# Side-chain replacements in a minibinder against a HIT domain-containing protein

A phenylalanine in a loop is the most distinctive residue of this site on the target, a HIT domain-containing protein. Its ring lies near a glutamate, while the rest of the site offers a cluster of isoleucines, a proline and scattered polar and charged side chains. The binder is a 69-residue minibinder with two helices, the first of which supplies most of the interface.

Target sequence: MQGDTIFGKIVRGEIPTDFVYQDDLCVCIKDINPQAPVHLLVIPRKPIARLVDASPEDQALLGHLMLKAGEIARSAGCGDAFRLVINNGEQAGQTVFHLHLHILGNKVYTESGLGM

Starting binder sequence: MSERELRIQLWDFEAYMQWQFGYFARKFAEAKGGEIEKLERQFEKFLRDFGRFVEEFLRRLEEYIRRNQ

This is the structural model for those sequences.
Amino acid sequence: MQGDTIFGKIVRGEIPTDFVYQDDLCVCIKDINPQAPVHLLVIPRKPIARLVDASPEDQALLGHLMLKAGEIARSAGCGDAFRLVINNGEQAGQTVFHLHLHILGNKVYTESGLGM
Amino acid sequence: MSERELRIQLWDFEAYMQWQFGYFARKFAEAKGGEIEKLERQFEKFLRDFGRFVEEFLRRLEEYIRRNQ
Repeated sequence: MQGDTIFGKIVRGEIPTDFVYQDDLCVCIKDINPQAPVHLLVIPRKPIARLVDASPEDQALLGHLMLKAGEIARSAGCGDAFRLVINNGEQAGQTVFHLHLHILGNKVYTESGLGM
Repeated sequence: MSERELRIQLWDFEAYMQWQFGYFARKFAEAKGGEIEKLERQFEKFLRDFGRFVEEFLRRLEEYIRRNQ
């Protein structure tokens, strides 16, 4: 079971999941422990463990994820203000080792609250 | 398997449980009459898959313990 994760199962359709968005390259789901009124996860179908594990061949995929995160945030009502977070590595709070982007919206953020 | 790998597997196991039980709790709470039988079949499949996952996880844990006595 090496390399298989809950997000791997979700993107392959192996478990039932409510998708906010999906296409051939990625999916979007709601976080089960939301840290903001809008907390979504954008997840590539390709099982990249961490952002630092991506290769140059992933450039188009990563660009796609960034563009879709903005589109999805807009559709969720947060297009004018949201925070996009990638936790890379266990000491940065990553607990599922399948790359995912957090969209955090409908919460007022300040520079002093960057660590939140 | 290292201690770090075991920790990562425990986190994935916890995430799997939370996502699946959370999903079904929401779907049953929202379900209307025609949807319930399908949800019950999906939940039964999940329970079988969860049981196999637990057995597999326990085998890996026993192997880790044996190798790191």

All structures and effects on binding described here are computed rather than measured, and they may be in error. Each variant is made from the baseline, meaning the best design so far, and is compared with it. Replacements are always in the binder.

## R7A and D12G

The pair R7A and D12G, both in helix 1, is disfavored by the calculation. In the starting design, binder R7 forms a salt bridge with target E90, while binder D12 rests against target T5 and hydrogen-bonds to the backbone of I6. Alanine and glycine lack these polar groups, and glycine also tends to destabilize a helix. The variant cannot be placed reliably on the target, and the cost cannot be divided between the replacements. The starting design remains the baseline.

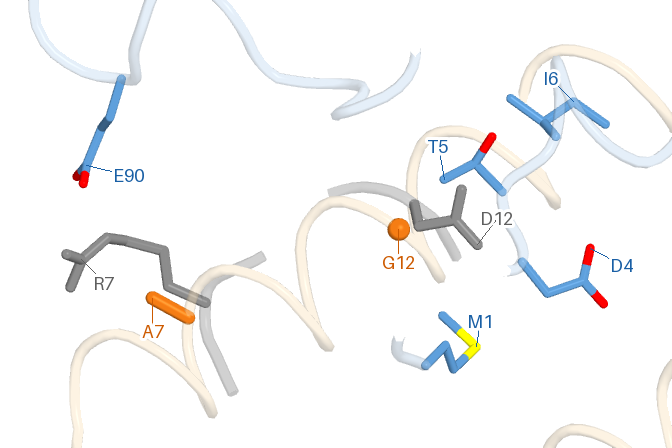
R7A and D12G near target T5, I6 and E90, with old side chains in gray, new ones in orange and target residues in blue. Here and below, any dashes link polar atoms that lie close in one sampled model; the discussion ignores those that don't recur across predictions.

## I8Y and F53D

The calculation favors I8Y in helix 1 combined with F53D in helix 2. Binder I8 touches target F97, whereas the larger tyrosine reaches both F97 and E90. At position 53, a nonpolar contact with target M1 gives way to a salt bridge with target K9. The salt bridge from binder R4 to target E90 is lost, but broader packing, the new charge pair or both apparently outweigh it. Both replacements enter the baseline.

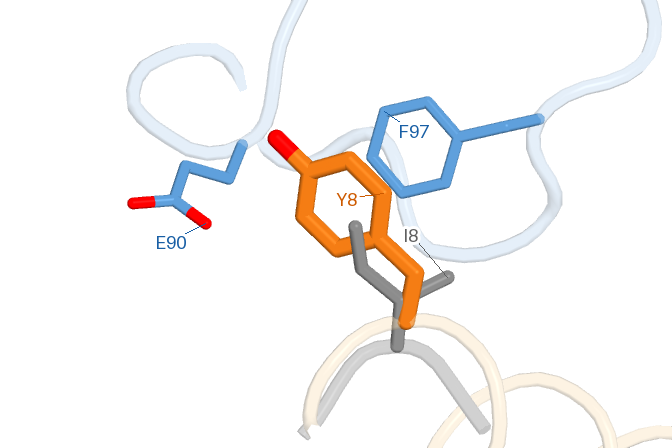
I8Y beside target E90 and F97.

## Y8R and W11L

Together, Y8R and W11L in helix 1 are strongly disfavored. In the baseline, both aromatic rings lie against target E90 and F97, and binder W11 also meets target T95. Leucine only grazes E90 and T95. Arginine keeps the F97 contact but brings its positive charge close to target R50. Lost packing and charge repulsion may both contribute, and neither replacement is kept.

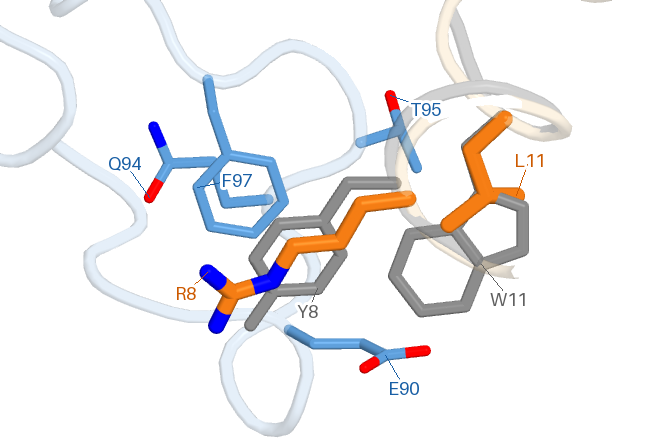
Y8R and W11L with target E90, Q94, T95 and F97.

## Y8R and Y23W

A variant carrying Y8R with Y23W, farther along helix 1, is disfavored. Here binder R8 touches target F97 and forms a salt bridge with E90, yet it again sits near target R50. Binder W23 preserves the tyrosine's contact with target P16 and adds a hydrogen bond to D18. New polar contacts are thus no guarantee of improvement. Repulsion from R50 could be a factor in both Y8R variants, although neither isolates it. The baseline stands.

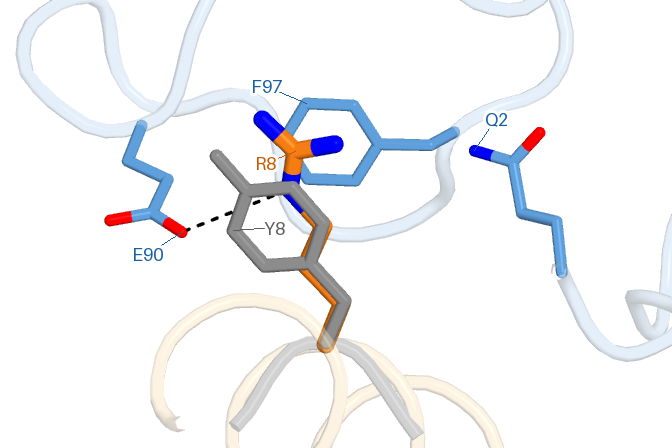
Y8R with target Q2, E90 and F97.

## D12N and R60N

The calculation strongly disfavors D12N paired with R60N. In the baseline, binder D12 engages target T5 and the I6 backbone, and binder R60, in helix 2, hydrogen-bonds to target Q2. Each replacement removes a charge, and R60N also shortens the side chain. No dependable model of the complex emerges, so the asparagines' contacts are unknown. The pair is discarded.

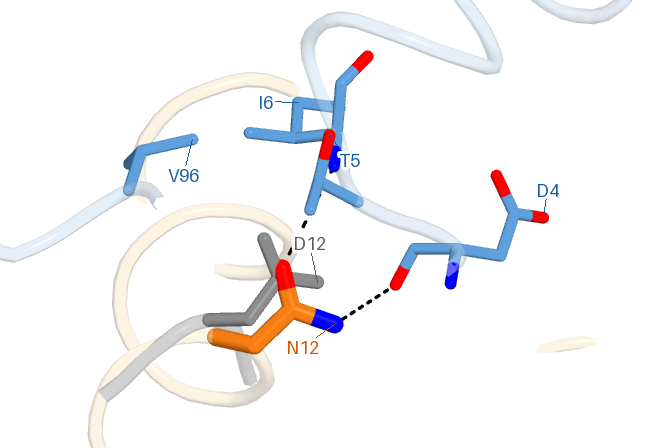
D12N among target D4, T5, I6 and V96.

## D12N and Q18R

Combining D12N with Q18R in helix 1 is strongly disfavored. Binder Q18 makes only glancing contact with target I32 and N33 in the baseline, and the variant's position on the target is too uncertain to show where arginine goes. Suspicion falls on D12N, which is shared with the preceding variant, but the partner replacements could matter too. The baseline is unchanged.

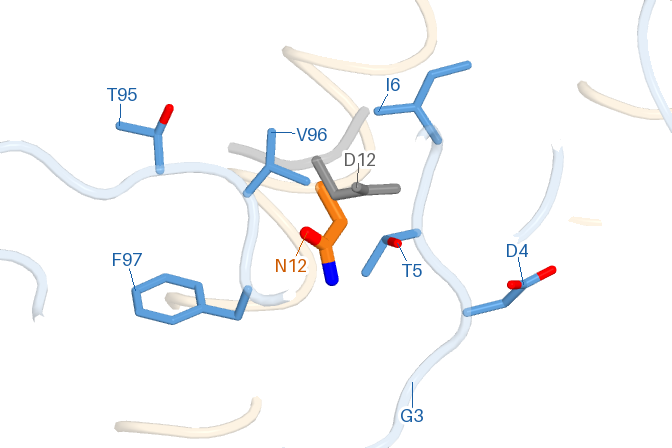
D12N with target D4, T5, I6, T95, V96 and F97.

## W19F

W19F, alone in helix 1, is favored by the calculation. The tryptophan lies among target I6, I10, I29 and I32. Phenylalanine keeps I10 and I32 and trades the others for I15 and T17. Elsewhere, binder Q18 gains a hydrogen bond to target N33, and binder F24 settles against target P16. The smaller ring may let the helix seat more comfortably on this hydrophobic patch. W19F is carried forward.

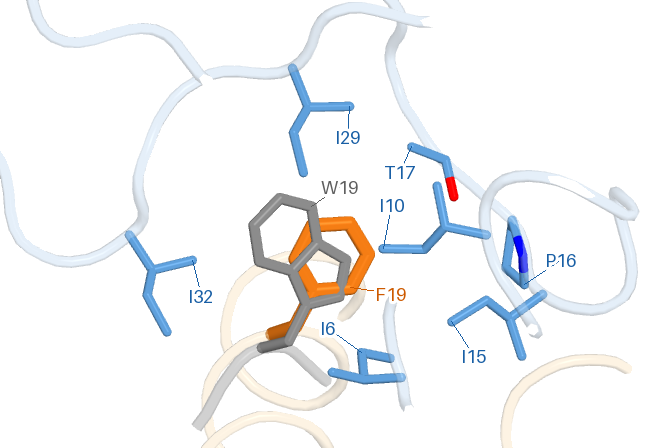
W19F amid target I6, I10, I15, T17, I29 and I32.

## D12N

On its own, D12N is strongly disfavored. The contacts alone do not explain this, since asparagine still touches target T5 and hydrogen-bonds to the I6 backbone, and it even adds a bond to the D4 backbone. Charge is the likely difference. Target I6 lies at the start of a helix, where free backbone NH groups and the helix dipole generally suit a carboxylate better than a neutral amide. The baseline retains D12.

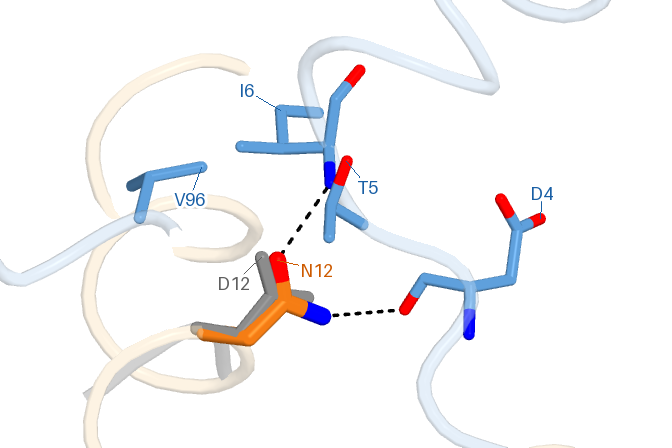
D12N next to target D4, T5, I6 and V96.

## M1H

The calculation is essentially indifferent to M1H. Neither methionine nor histidine makes a persistent target contact from the binder's N-terminal loop, which is consistent with a position that contributes little to the interface. Methionine stays.

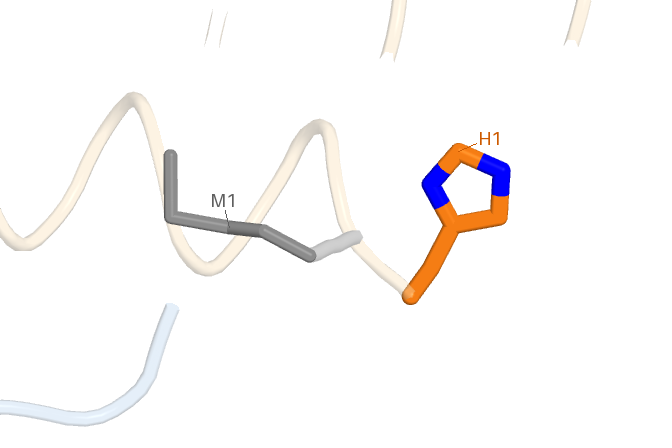
M1H, with the old binder laid onto the new pose and no target residue near enough to draw.

## F24Y

The replacement F24Y in helix 1 is disfavored. Phenylalanine rests on target P16, a common pairing of an aromatic ring with proline, whereas tyrosine only brushes it. The added hydroxyl may need room or solvation that draws the ring away. F24 remains in the baseline.

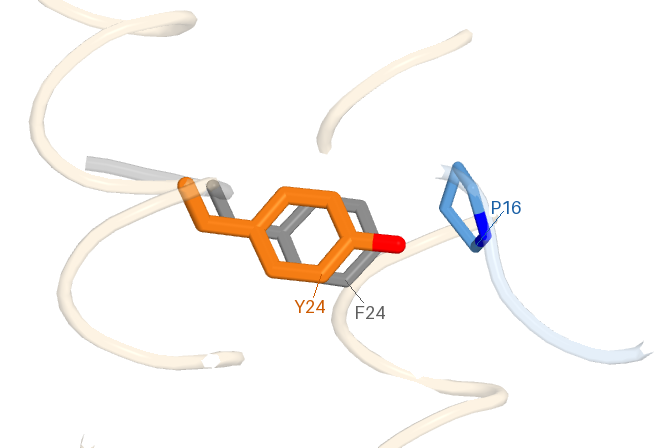
F24Y beside target P16.

## Y8F and D53N

When Y8F and D53N are made together, the calculation strongly disfavors the result. Binder Y8 hydrogen-bonds to target E90 in the current baseline, and phenylalanine loses that bond while still lying against E90 and F97. At position 53, the salt bridge with target K9 dwindles to a marginal contact.

Binder W11 also loses target F97, and binder Y16 loses target K9, although binder R4 regains its salt bridge with E90. Two conservative replacements thus appear to loosen the neighboring packing, with their separate shares unresolved. Neither is adopted.

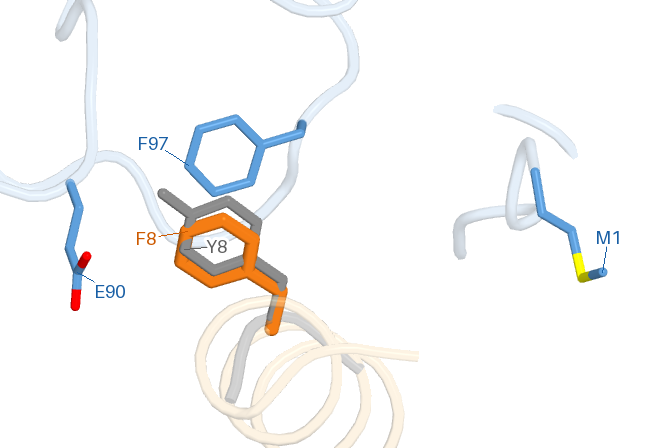
Y8F with target M1, E90 and F97.

## R60Y

In helix 2, R60Y is disfavored by the calculation. Arginine only skims target Q2 in this baseline, and tyrosine is similarly peripheral at target M1. Such faint contacts do not account for the outcome. The baseline keeps R60.

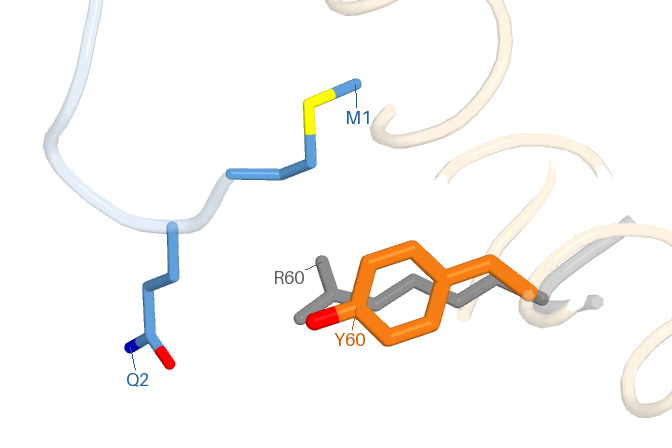
R60Y near target M1 and Q2.

## D12I

The calculation strongly disfavors D12I. Isoleucine has neither the charge nor the hydrogen-bond acceptors that aspartate presents beside target T5 and I6, and the variant yields no trustworthy bound arrangement. Taken with the glycine and asparagine variants, this suggests that the start of the target helix calls for a carboxylate. D12 is retained.

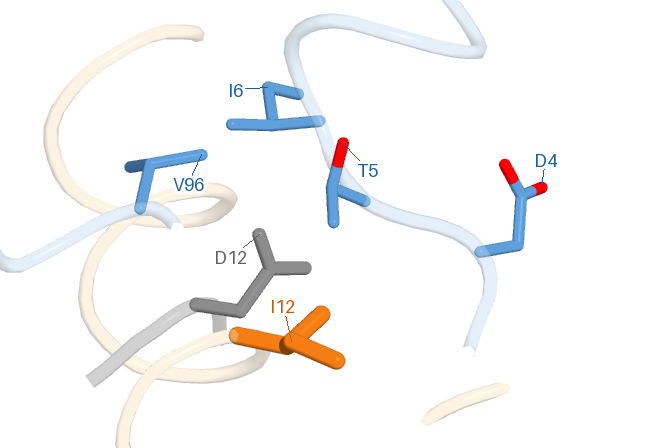
D12I among target D4, T5, I6 and V96.

## F13L

F13L, in helix 1, is favored. Neither side chain has a lasting contact with the target, and the hydrogen bond from binder Q18 to target N33 disappears, so the contacts leave the gain unexplained. Leucine's higher helix propensity or altered packing within the binder might be responsible. F13L joins the baseline.

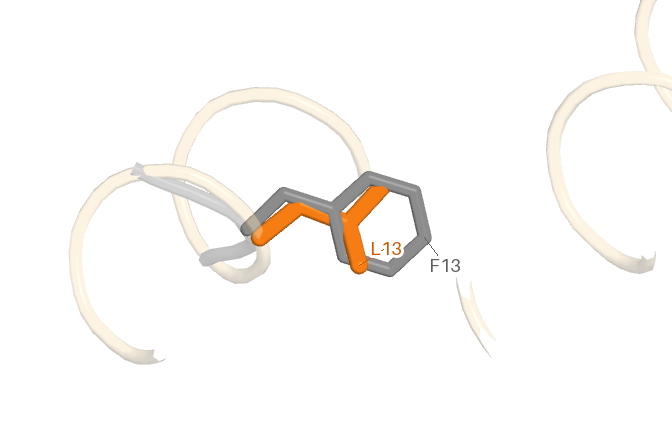
F13L, with no target residue close enough to appear.

## D53P

Proline at position 53, the replacement D53P, is disfavored by the calculation. The salt bridge with target K9 vanishes, and no stable contact takes its place. This supports a role for the charge pair, although proline could also distort helix 2 because it lacks a backbone NH. Aspartate stays in the baseline.

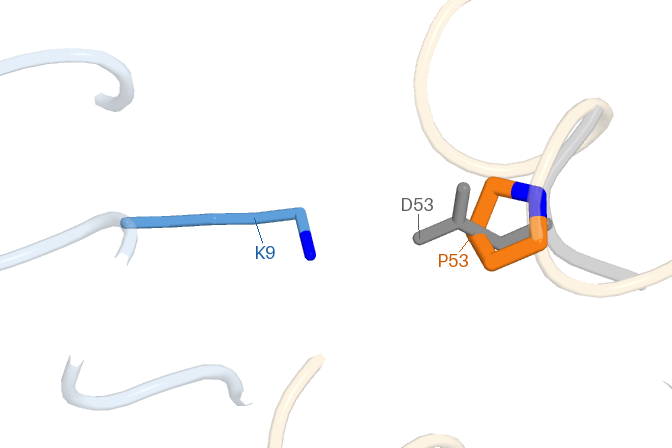
D53P beside target K9.

## R26K

R26K in helix 1 is neither clearly favored nor disfavored. Arginine forms a salt bridge with target D18, which the shorter lysine scarcely reaches. Binder F19 meanwhile shifts from target I15 and T17 toward F7 and I29. The bridge appears dispensable, perhaps because neighboring binder K27 can also pair with D18. The baseline keeps R26.

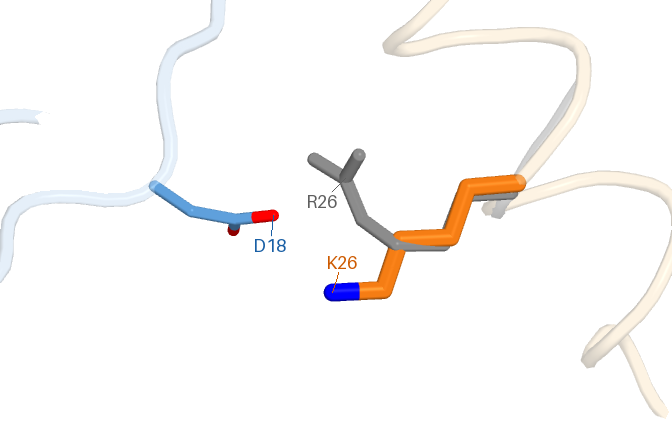
R26K beside target D18.

## I8Y, F13L, W19F and F53D combined

The best design of the series carries I8Y, F13L, W19F and F53D. The calculation strongly favors it over the starting design, and its interface is predicted with confidence.

Final binder sequence: MSERELRYQLWDLEAYMQFQFGYFARKFAEAKGGEIEKLERQFEKFLRDFGRDVEEFLRRLEEYIRRNQ

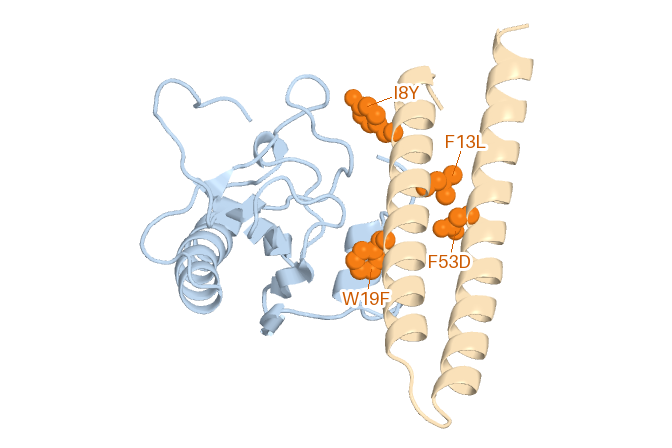
The whole final complex, with the target in pale blue, the binder in pale orange and side chains that differ from the start as orange spheres.

The predictions most clearly favor aspartate at binder position 12, facing the backbone of target I6. They also favor aromatic side chains against target E90 and F97, supplied by binder Y8 and W11, with the Y8 hydroxyl and binder R7 both engaging E90. The evidence for these three positions comes only from paired replacements.

Farther along helix 1, phenylalanine is preferred to tryptophan at position 19, where it covers the target's isoleucine cluster together with binder Y16. Phenylalanine is also preferred to tyrosine at position 24, which joins binder Y23 on target P16. Complementary charges flank this packing: binder D53 meets target K9, and binder R26 and K27 meet target D18, with lysine tolerated at 26. Leucine at 13 and arginine at 60 are preferred to the aromatic alternatives tried, for reasons the contacts do not reveal.

For predicted binding, the changes to avoid are removing the charge at position 12 and putting proline at 53 or tyrosine at 24. Less certainly, the predictions also argue against shrinking W11, neutralizing D53, and replacing Y8 with phenylalanine or with an arginine that approaches target R50.